Designing an antibody Fv against a HEPN domain-containing protein

The target is a HEPN domain-containing protein from a Verrucomicrobiota bacterium: MDDTKRQWVRSWLVKAESDLRSARALAGLAEPAKDTAVYHCQQAAEKALKGYLAFRDQPLARTHDLERLLELATELESAFAPLEVQADTLNPYATAFRYPDTLGVHFPSDLEVATAIEHAQTICDFVLDRLPAEARP

The starting Fv, with heavy and light chains each numbered sequentially: VH: QVQLQQPGAELVKPGASVKLSCKASGYTFTNNDMNWVKQRPGQGLEWIGNINSNSGYTNYNEKFKRKATLTVDTSSSTAYMQLSSLTSDDSAVYYCVRLVFLDEPEAYWGQGTLVTVSA VL: DIVMTQAAPSVSVTPGESVSISCRSSKSVVSRRGNKRLYWFLQRPGQSPQLLIYRGSNRASGVPDRFSGSGSGTAFTLRISRVEAEDVGVYYCLQNRLAPYTFGAGTKLELK

In silico complex, binder last:
């Protein structure tokens, strides 16, 4: 893998880990920022999947849709298919809290935040296991 | 044109092993899993397992986990399946299959290798 | 494992008429997002299987519009209208919702 590709793939995973670290920090506040925490969980998963697709020489997908990103990864490697459970949990968090909503928005519970963090970590770890050591943060 | 080339037949003795080949062309070999399917004479299709041509990761149907071993050689764009401890129950046609499920779904089947286990 | 059941081992049809072939699964083959992980293949005598229908109801490239798929959850149907001699063979359903991927036992289409 050439140096430019290695740095590009690595940068996606660095940003994914930064999002996951942010989610944990926000969840650990005295008054947790739960909506922001789950948003970062979705972002971590999105960036991890985009990093994998970059590693596999796929065009950059311009989407926040984890279902689409996972479909692309699963086509390349069917072992990704079971991650649909984690992706389903996280996918709504891309947009659910981005804007004020006059309809009672379902605010994440403590359990939902913990689940989001666990699921984001699962996706990130799965991707890392498929990368050569030189492309890992 | 996607093609999966398999030898037509293999005649083997009970208790022996055989290694079946599947040479791929017409697409980037590392872009998909390679699947293997068994069909006994006059019977249906059974999925044996698959192997990712890029990572080498395998997923086996438990029924075949102690019978089949899947490998790939990316330098020759060839997938392999080794069948061990052959019995008459292993006499079948064995297909390699490239399954594409996104965008324009397609299934690319080899012509199959007829394995005959005979004393 | 998801068991796929094609209850009829064979069906006979008069050329030009229609026939339906059923496939049932022991568990839903529909993903959490509604993606129907159900496929139909035709194996003509002496040939490798050919994809006819993907995701329960979509015709593969080059497949005539007289082939149609329907169903959801655990029950799916392949319908063939205006049956022709080239339609003779064995029809298999396949699920890829969960590994191991599993096929139905097949339904042989015969002409009267």
């Amino acid at each position: 893998m050439d140096d430019t590709k290695r740095q590009w793939v690595r940068s996606w995973l660095v940003k994914a880990e930064s999002d996951l670290r942010s989610a944990r920090a926000l969840a650990g506040l005295a008054e947790p920022a739960k909506d922001t925490a789950v948003y970062h969980c979705q972002q971590a998963a999105e960036k991890a999947l985009k990093g994998y697709l970059a590693f596999r020489d796929q065009p950059l997908a311009r989407t926040h849709d984890l279902e689409r990103l996972l479909e692309l990864a699963t086509e390349l490697e069917s072992a990704f298919a079971p991650l649909e459970v984690q992706a389903d949990t996280l996918n709504p968090y891309a947009t659910a809290f981005r804007y004020p909503d006059t309809l009672g928005v379902h605010f994440p519970s403590d359990l939902e935040v913990a689940t989001a963090i666990e699921h984001a970590q699962t996706i990130c770890d799965f991707v890392l296991d498929r990368l050569p050591a030189e492309a890992r943060p | 044109q996607v093609q999966l080339q398999q030898p037509g037949a293999e005649l083997v003795k009970p208790g022996a092993s055989v290694k079946l080949s599947c040479k791929a062309s017409g697409y980037t070999f590392t872009n998909n899993d390679m699947n293997w399917v068994k069909q006994r004479p006059g019977q249906g299709l059974e999925w044996i397992g698959n192997i990712n041509s890029n990572s080498g990761y395998t997923n086996y149907n438990e029924k075949f986990k102690r019978k089949a071993t899947l490998t790939v050689d990316t330098s020759s764009s060839t997938a392999y399946m080794q069948l061990s401890s052959l019995t008459s129950d292993d006499s079948a046609v064995y297909y390699c299959v490239r399954l594409v499920f996104l965008d324009e779904p397609e299934a690319y089947w080899g012509q199959g290798t007829l394995v005959t286990v005979s004393a | 494992d998801i068991v796929m059941t094609q209850a009829a081992p064979s069906v006979s049809v008069t050329p030009g008429e229609s026939v339906s072939i059923s496939c049932r699964s022991s568990k839903s083959v529909v993903s959490r997002r509604g993606n129907k992980r159900l496929y139909w293949f035709l194996q003509r005598p002496g040939q490798s299987p050919q994809l006819l229908i993907y995701r329960g109801s979509n015709r593969a490239s080059g497949v005539p519009d007289r082939f149609s798929g329907s169903g959801s959850g655990t029950a799916f149907t392949l319908r063939i209208s205006r049956v022709e001699a080239e339609d003779v063979g064995v029809y298999y359903c396949l699920q890829n919702r969960l590994a191991p991927y599993t096929f139905g036992a097949g339904t042989k289409l015969e002409l009267k």

Every structure and binding outcome here is a computed prediction, not a measurement.

Q: What happens when the starting design takes heavy S55→A, heavy D103→N and light R33→Y?

A: The predicted effect is strongly negative, and the variant cannot be placed reliably on the target. Beforehand, heavy S55 hydrogen-bonds to target E77, heavy D103 grazes target R68, and light R33 forms salt bridges with target D65, E67 and D88. The swaps remove a hydroxyl and two charges together, so none can be singled out. The starting design remains the template.

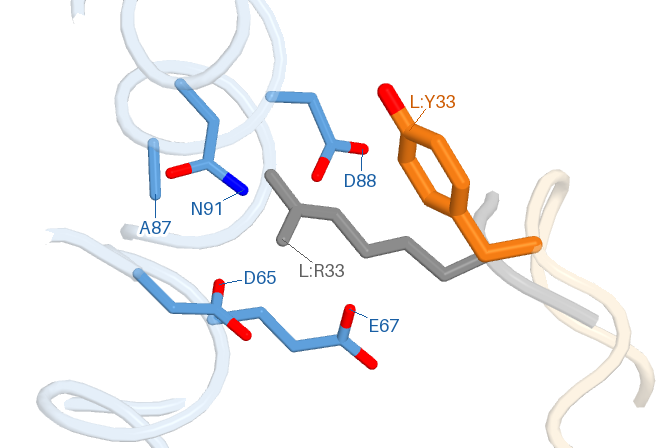
Light R33→Y, overlaid on the earlier pose near target D65, E67 and D88, with the old side chain gray, the new one orange and target residues blue. Here and below, any dashes link polar atoms that lie close in one sampled model; a bond that most other predictions lack is treated as absent in the text.

Q: How does a variant with heavy N54→F, heavy Y57→N and light R32→S fare?

A: Here the predicted effect is positive. In heavy CDR-H2, N54 lies against target R56, while the broader phenylalanine ring covers target F55 too. Heavy position 57 gives up contact with target R130 for a hydrogen bond to target E77. Light position 32 trades its salt bridge to target D88 for a hydrogen bond. Any of these could contribute, and all three enter the new template.

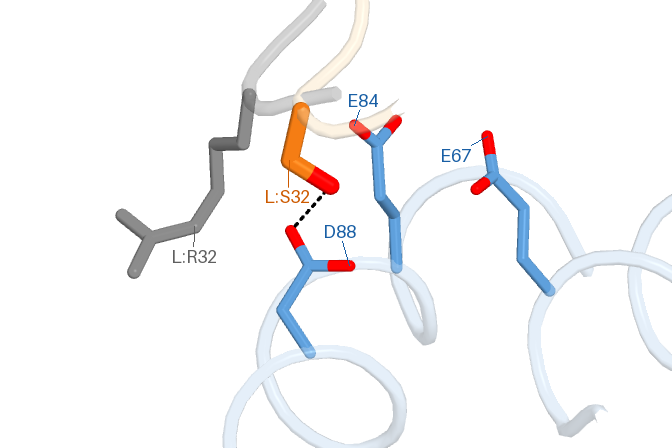
Light R32→S near target E67, E84 and D88.

Q: What does light S31→T do alone?

A: Its predicted effect is neutral. This CDR-L1 serine only brushes target E84, whereas threonine hydrogen-bonds to target E67. The new bond brings no evident gain, and the template is unchanged.

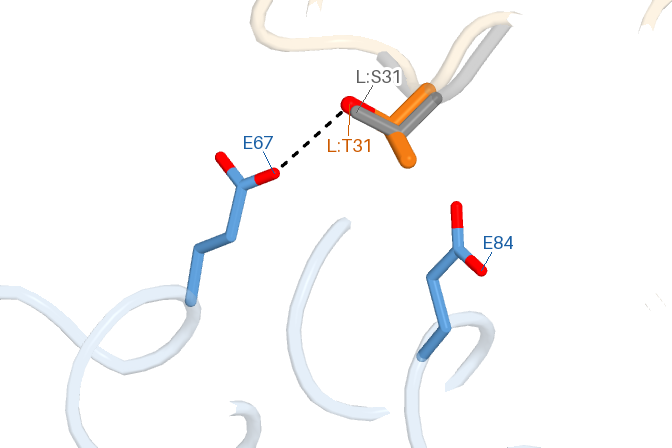
Light S31→T beside target E67 and E84.

Q: What about heavy N52→H, heavy F54→W and light R33→I?

A: The predicted effect is sharply negative, with no dependable binding arrangement. In the template, heavy N52 hydrogen-bonds to the backbone of target L76, heavy F54 covers target F55 and R56, and light R33 pairs with target E67. Larger rings might crowd CDR-H2, and isoleucine cannot form a salt bridge, but the cause is unresolved. The swaps are dropped.

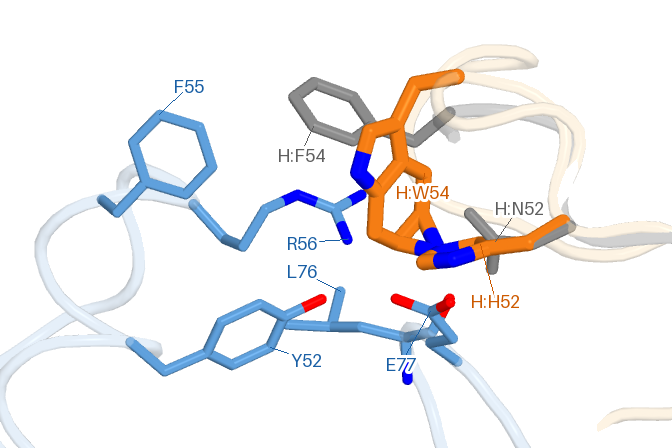
Heavy F54→W and N52→H, overlaid on the earlier pose near target F55, R56, L76 and E77.

Q: How does light R97→K, in CDR-L3, compare with the template?

A: The predicted effect is negligible. Arginine forms a salt bridge with target E84, while lysine keeps the positive charge but makes no lasting contact. The bridge itself therefore seems dispensable. The template keeps arginine.

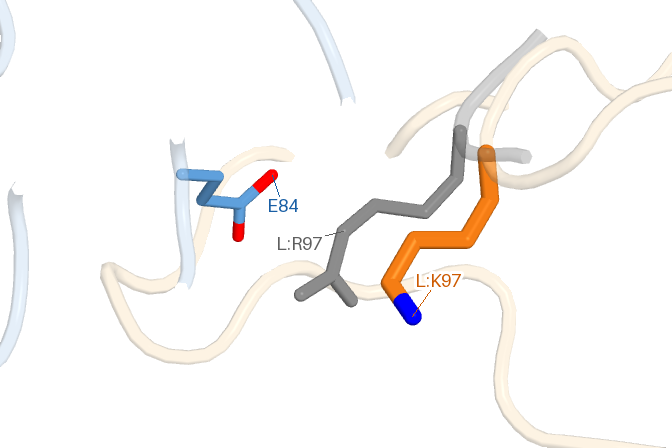
Light R97→K near target E84.

Q: What comes of heavy N50→Y, S55→V and L102→S?

A: A large negative effect is predicted. Heavy Y50 replaces a hydrogen bond to target S78 with packing there and a bond to the backbone of target A79. Heavy V55 cannot hydrogen-bond to target E77, and heavy N57 loses its bond to that residue too. In CDR-H3, L102 rests against target E71, L72 and E75, but serine reaches only E75.

New polar contacts, including a salt bridge from light R55 to target E71, apparently do not compensate. The template stands.

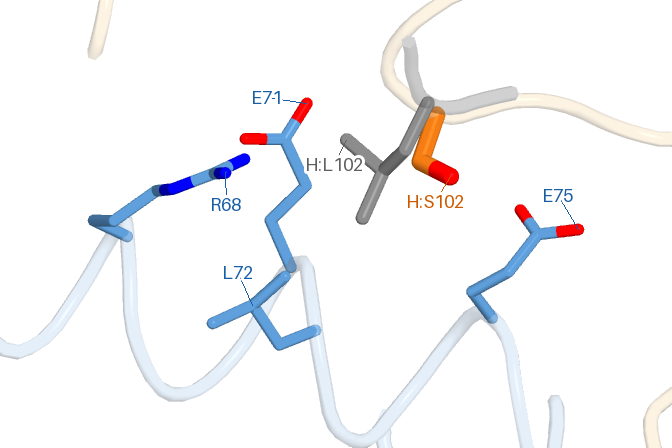
Heavy L102→S near target E71, L72 and E75.

Q: Suppose the swaps are heavy F54→D, S55→V and L102→I?

A: The predicted effect is heavily negative, and no trustworthy complex emerges. Aspartate removes the ring lying against target F55 and R56, and valine lacks the hydroxyl that binds target E77. Isoleucine stays hydrophobic but branches closer to the backbone, changing the shape offered to target E71, L72 and E75. The blame cannot be divided, and nothing is kept.

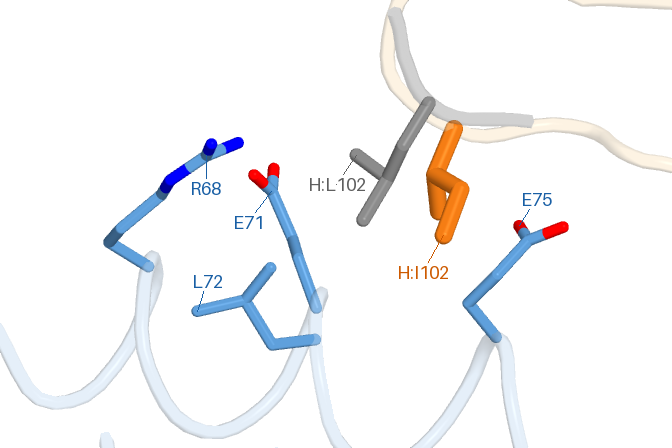
Heavy L102→I, overlaid on the earlier pose near target E71, L72 and E75.

Q: What is the result of heavy F54→Q, heavy L102→W and light Y101→L?

A: This variant's predicted effect is strongly negative, and its position on the target is uncertain. Glutamine removes the aromatic face next to target F55, and tryptophan may be too bulky for the leucine's place beside target L72. Light Y101 has only marginal contact with target S78 to lose, though it could support neighboring loops. The template is retained.

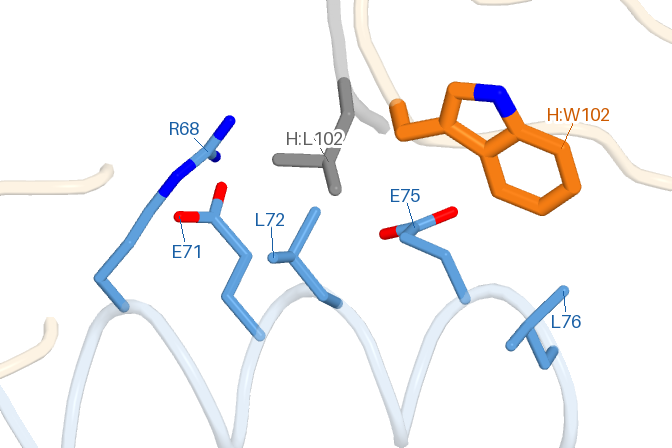
Heavy L102→W near target E71, L72, E75 and L76.

Q: What does light R33→Y do by itself on the current template?

A: The predicted effect is positive. Tyrosine stays against target E67 without the arginine's salt bridge. Meanwhile, heavy V100 gains packing with target E75, and heavy F101 with target E71, although hydrogen bonds from heavy N32 to target E75 and light S32 to target D88 disappear.

Closer seating of CDR-H3 may explain the gain. This swap was also in the first variant, which shows how little a combined result says about each member. Light Y33 joins the template.

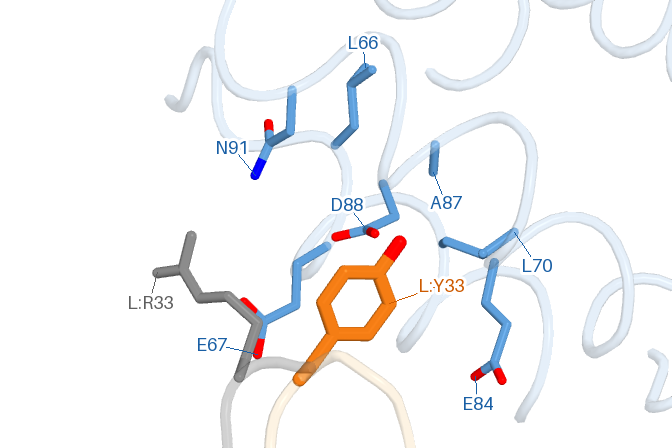
Light R33→Y near target E67, E84 and D88.

Q: What follows from light S31→T, Y33→R and N96→S together?

A: The effect is predicted to be positive. Where tyrosine lay against target E67, the restored arginine forms salt bridges with target D65 and E71 and stretches along E67, R68 and E71, despite R68's like charge. Heavy F101 now rests against target T74 and E75, and the light S32 backbone bonds to target E84.

Light position 31 still just skims target E84, and light position 96 makes no persistent contact before or after. These swaps may help position the loops, but none is isolated here. All three pass into the template.

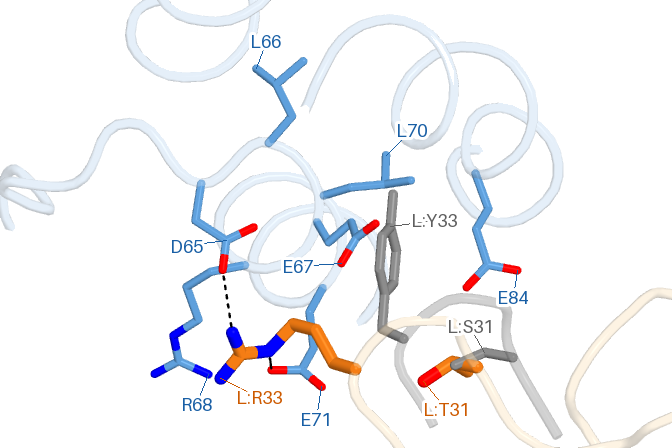
Light Y33→R and S31→T near target D65, E67, R68, E71 and E84.

Q: How do heavy N52→K, heavy F101→S and light L98→I play out?

A: Their predicted effect is severely negative, leaving no credible docked structure. Lysine replaces the compact amide bonded to the backbone of target L76, serine removes the ring against target T74 and E75, and isoleucine reshapes the side chain touching target A81 and P82. Any of these disturbances could matter. None is adopted.

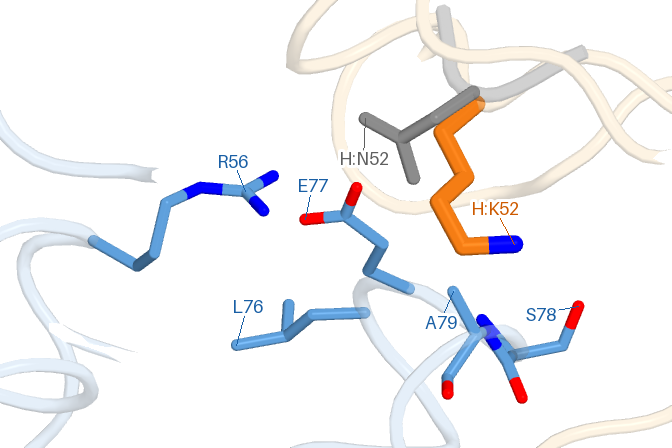
Heavy N52→K, overlaid on the earlier pose near target R56, L76 and E77.

Q: What if the template takes heavy V100→I, heavy L102→T and light R97→A?

A: The prediction is a large negative effect. Heavy I100 only grazes target E75, where valine sat snugly. Heavy T102 keeps target E71 and E75 but misses L72, and light A97 loses the salt bridge to target E84. Heavy F101 also leaves target T74, and heavy D103 loses its backbone bond to target E75 while gaining a salt bridge to R68. A looser CDR-H3 fit is one possible explanation. The template holds.

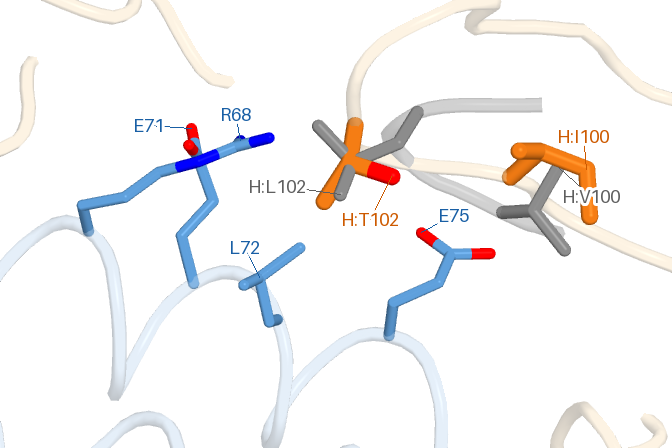
Heavy L102→T and V100→I near target E71, L72 and E75.

Q: What does light R97→E do on its own?

A: Its predicted effect is strongly negative. The salt bridge to target E84 gives way to two negative charges close together. Heavy V100 and F101 also lose packing against the target's T74–E75 stretch, though new polar contacts form elsewhere. Since lysine lost the bridge without penalty on an earlier template, the reversed charge is the likelier problem. Arginine stays.

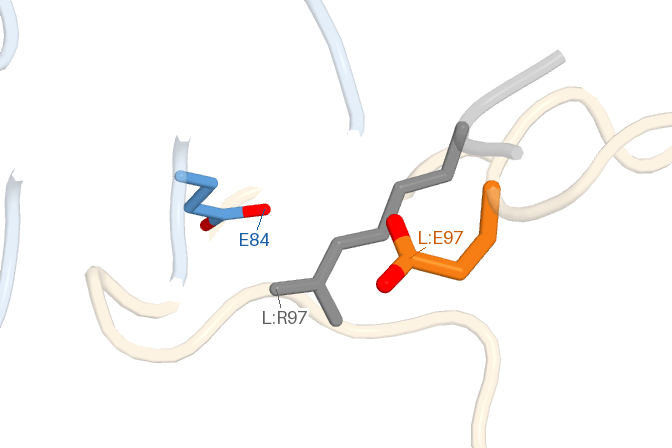
Light R97→E beside target E84.

Q: And heavy T30→S, in CDR-H1?

A: The predicted effect is essentially neutral. Both residues hydrogen-bond to target R56 through their own backbone, so threonine's extra methyl seems to matter little. The template keeps T30.

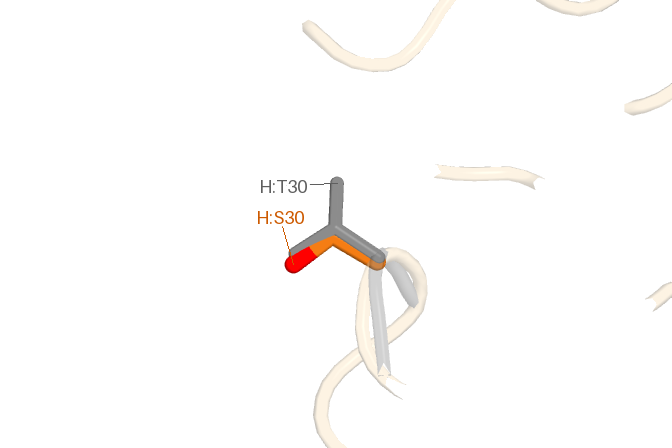
Heavy T30→S, with no target residue close enough to be drawn.

Q: Where do light R37→Y, R97→G and L98→M lead?

A: To a large negative predicted effect. None of the new residues holds a lasting contact. Light R37 was only fleetingly near target E71 and T74, but light R97 paired with target E84 and light L98 lay against target A81 and P82. CDR-H3 also loses contacts with target T74 and E75. Gains such as light T31 meeting target E84 seem insufficient, and the variant is set aside.

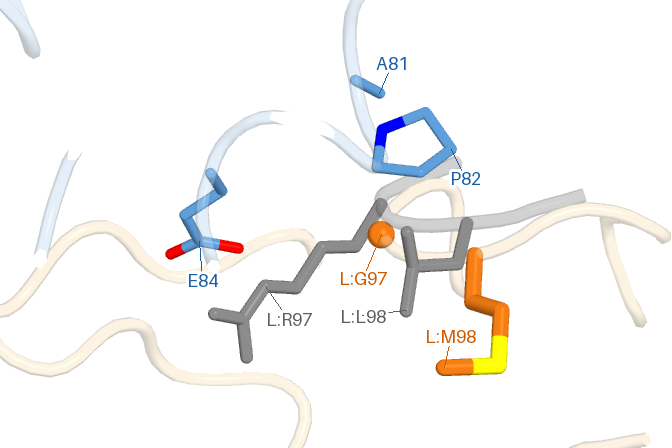
Light R97→G and L98→M near target A81, P82 and E84.

Q: What is the outcome of heavy F54→Y, heavy L102→I and light S32→T?

A: The predicted effect is negative, though less so than in the other setbacks. Heavy Y54 still covers target F55 and R56. Heavy I102 still meets target E71, L72 and E75, but the backbone bonds from heavy positions 102 and 103 to E75 are gone. Light T32 keeps its bonds to target E84 and adds one to E67, while losing D88. These conservative swaps may disturb the hydrogen-bond geometry, and the template stays as it is.

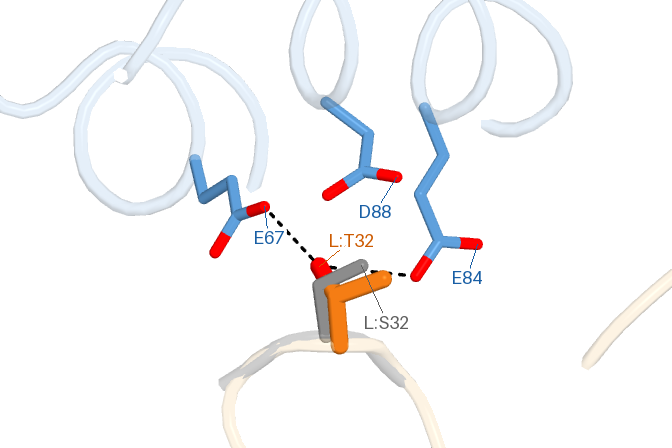
Light S32→T near target E67, E84 and D88.

The best design is this last template, carrying heavy N54→F and Y57→N and light S31→T, R32→S and N96→S. Its interface is modelled with confidence, and it is predicted to be far better than the start.

Its sequence is: VH: QVQLQQPGAELVKPGASVKLSCKASGYTFTNNDMNWVKQRPGQGLEWIGNINSFSGNTNYNEKFKRKATLTVDTSSSTAYMQLSSLTSDDSAVYYCVRLVFLDEPEAYWGQGTLVTVSA VL: DIVMTQAAPSVSVTPGESVSISCRSSKSVVTSRGNKRLYWFLQRPGQSPQLLIYRGSNRASGVPDRFSGSGSGTAFTLRISRVEAEDVGVYYCLQSRLAPYTFGAGTKLELK

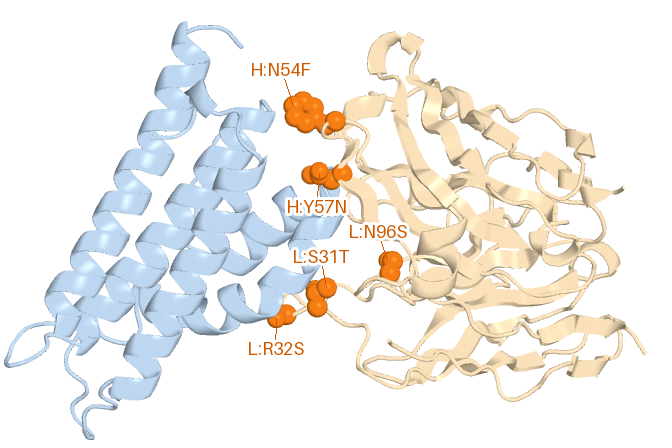
The whole final complex, with the target pale blue, the binder pale orange and side chains that differ from the start as orange spheres.

The predictions favor a binder that surrounds target E75 with CDR-H3 backbone hydrogen bonds, while hydrophobic heavy V100, F101 and L102 cover the helix from target E71 to E75. Small polar residues suit the adjoining stretch, with heavy D33, N50, N52, S55 and N57 bonding to target L76, E77 and S78. An aromatic ring at heavy 54 fits against target F55 and R56.

On the light chain, they favor serine at 32 by target E84 and D88, a positive residue at 97 near target E84, and leucine at 98 against target A81 and P82. Light 33 can hold arginine or tyrosine beside target E67, depending on context.

The clearest thing to avoid is a negative charge at light 97. Replacing heavy N52, S55 or L102 also looks risky, though those swaps are only ever tested in combination.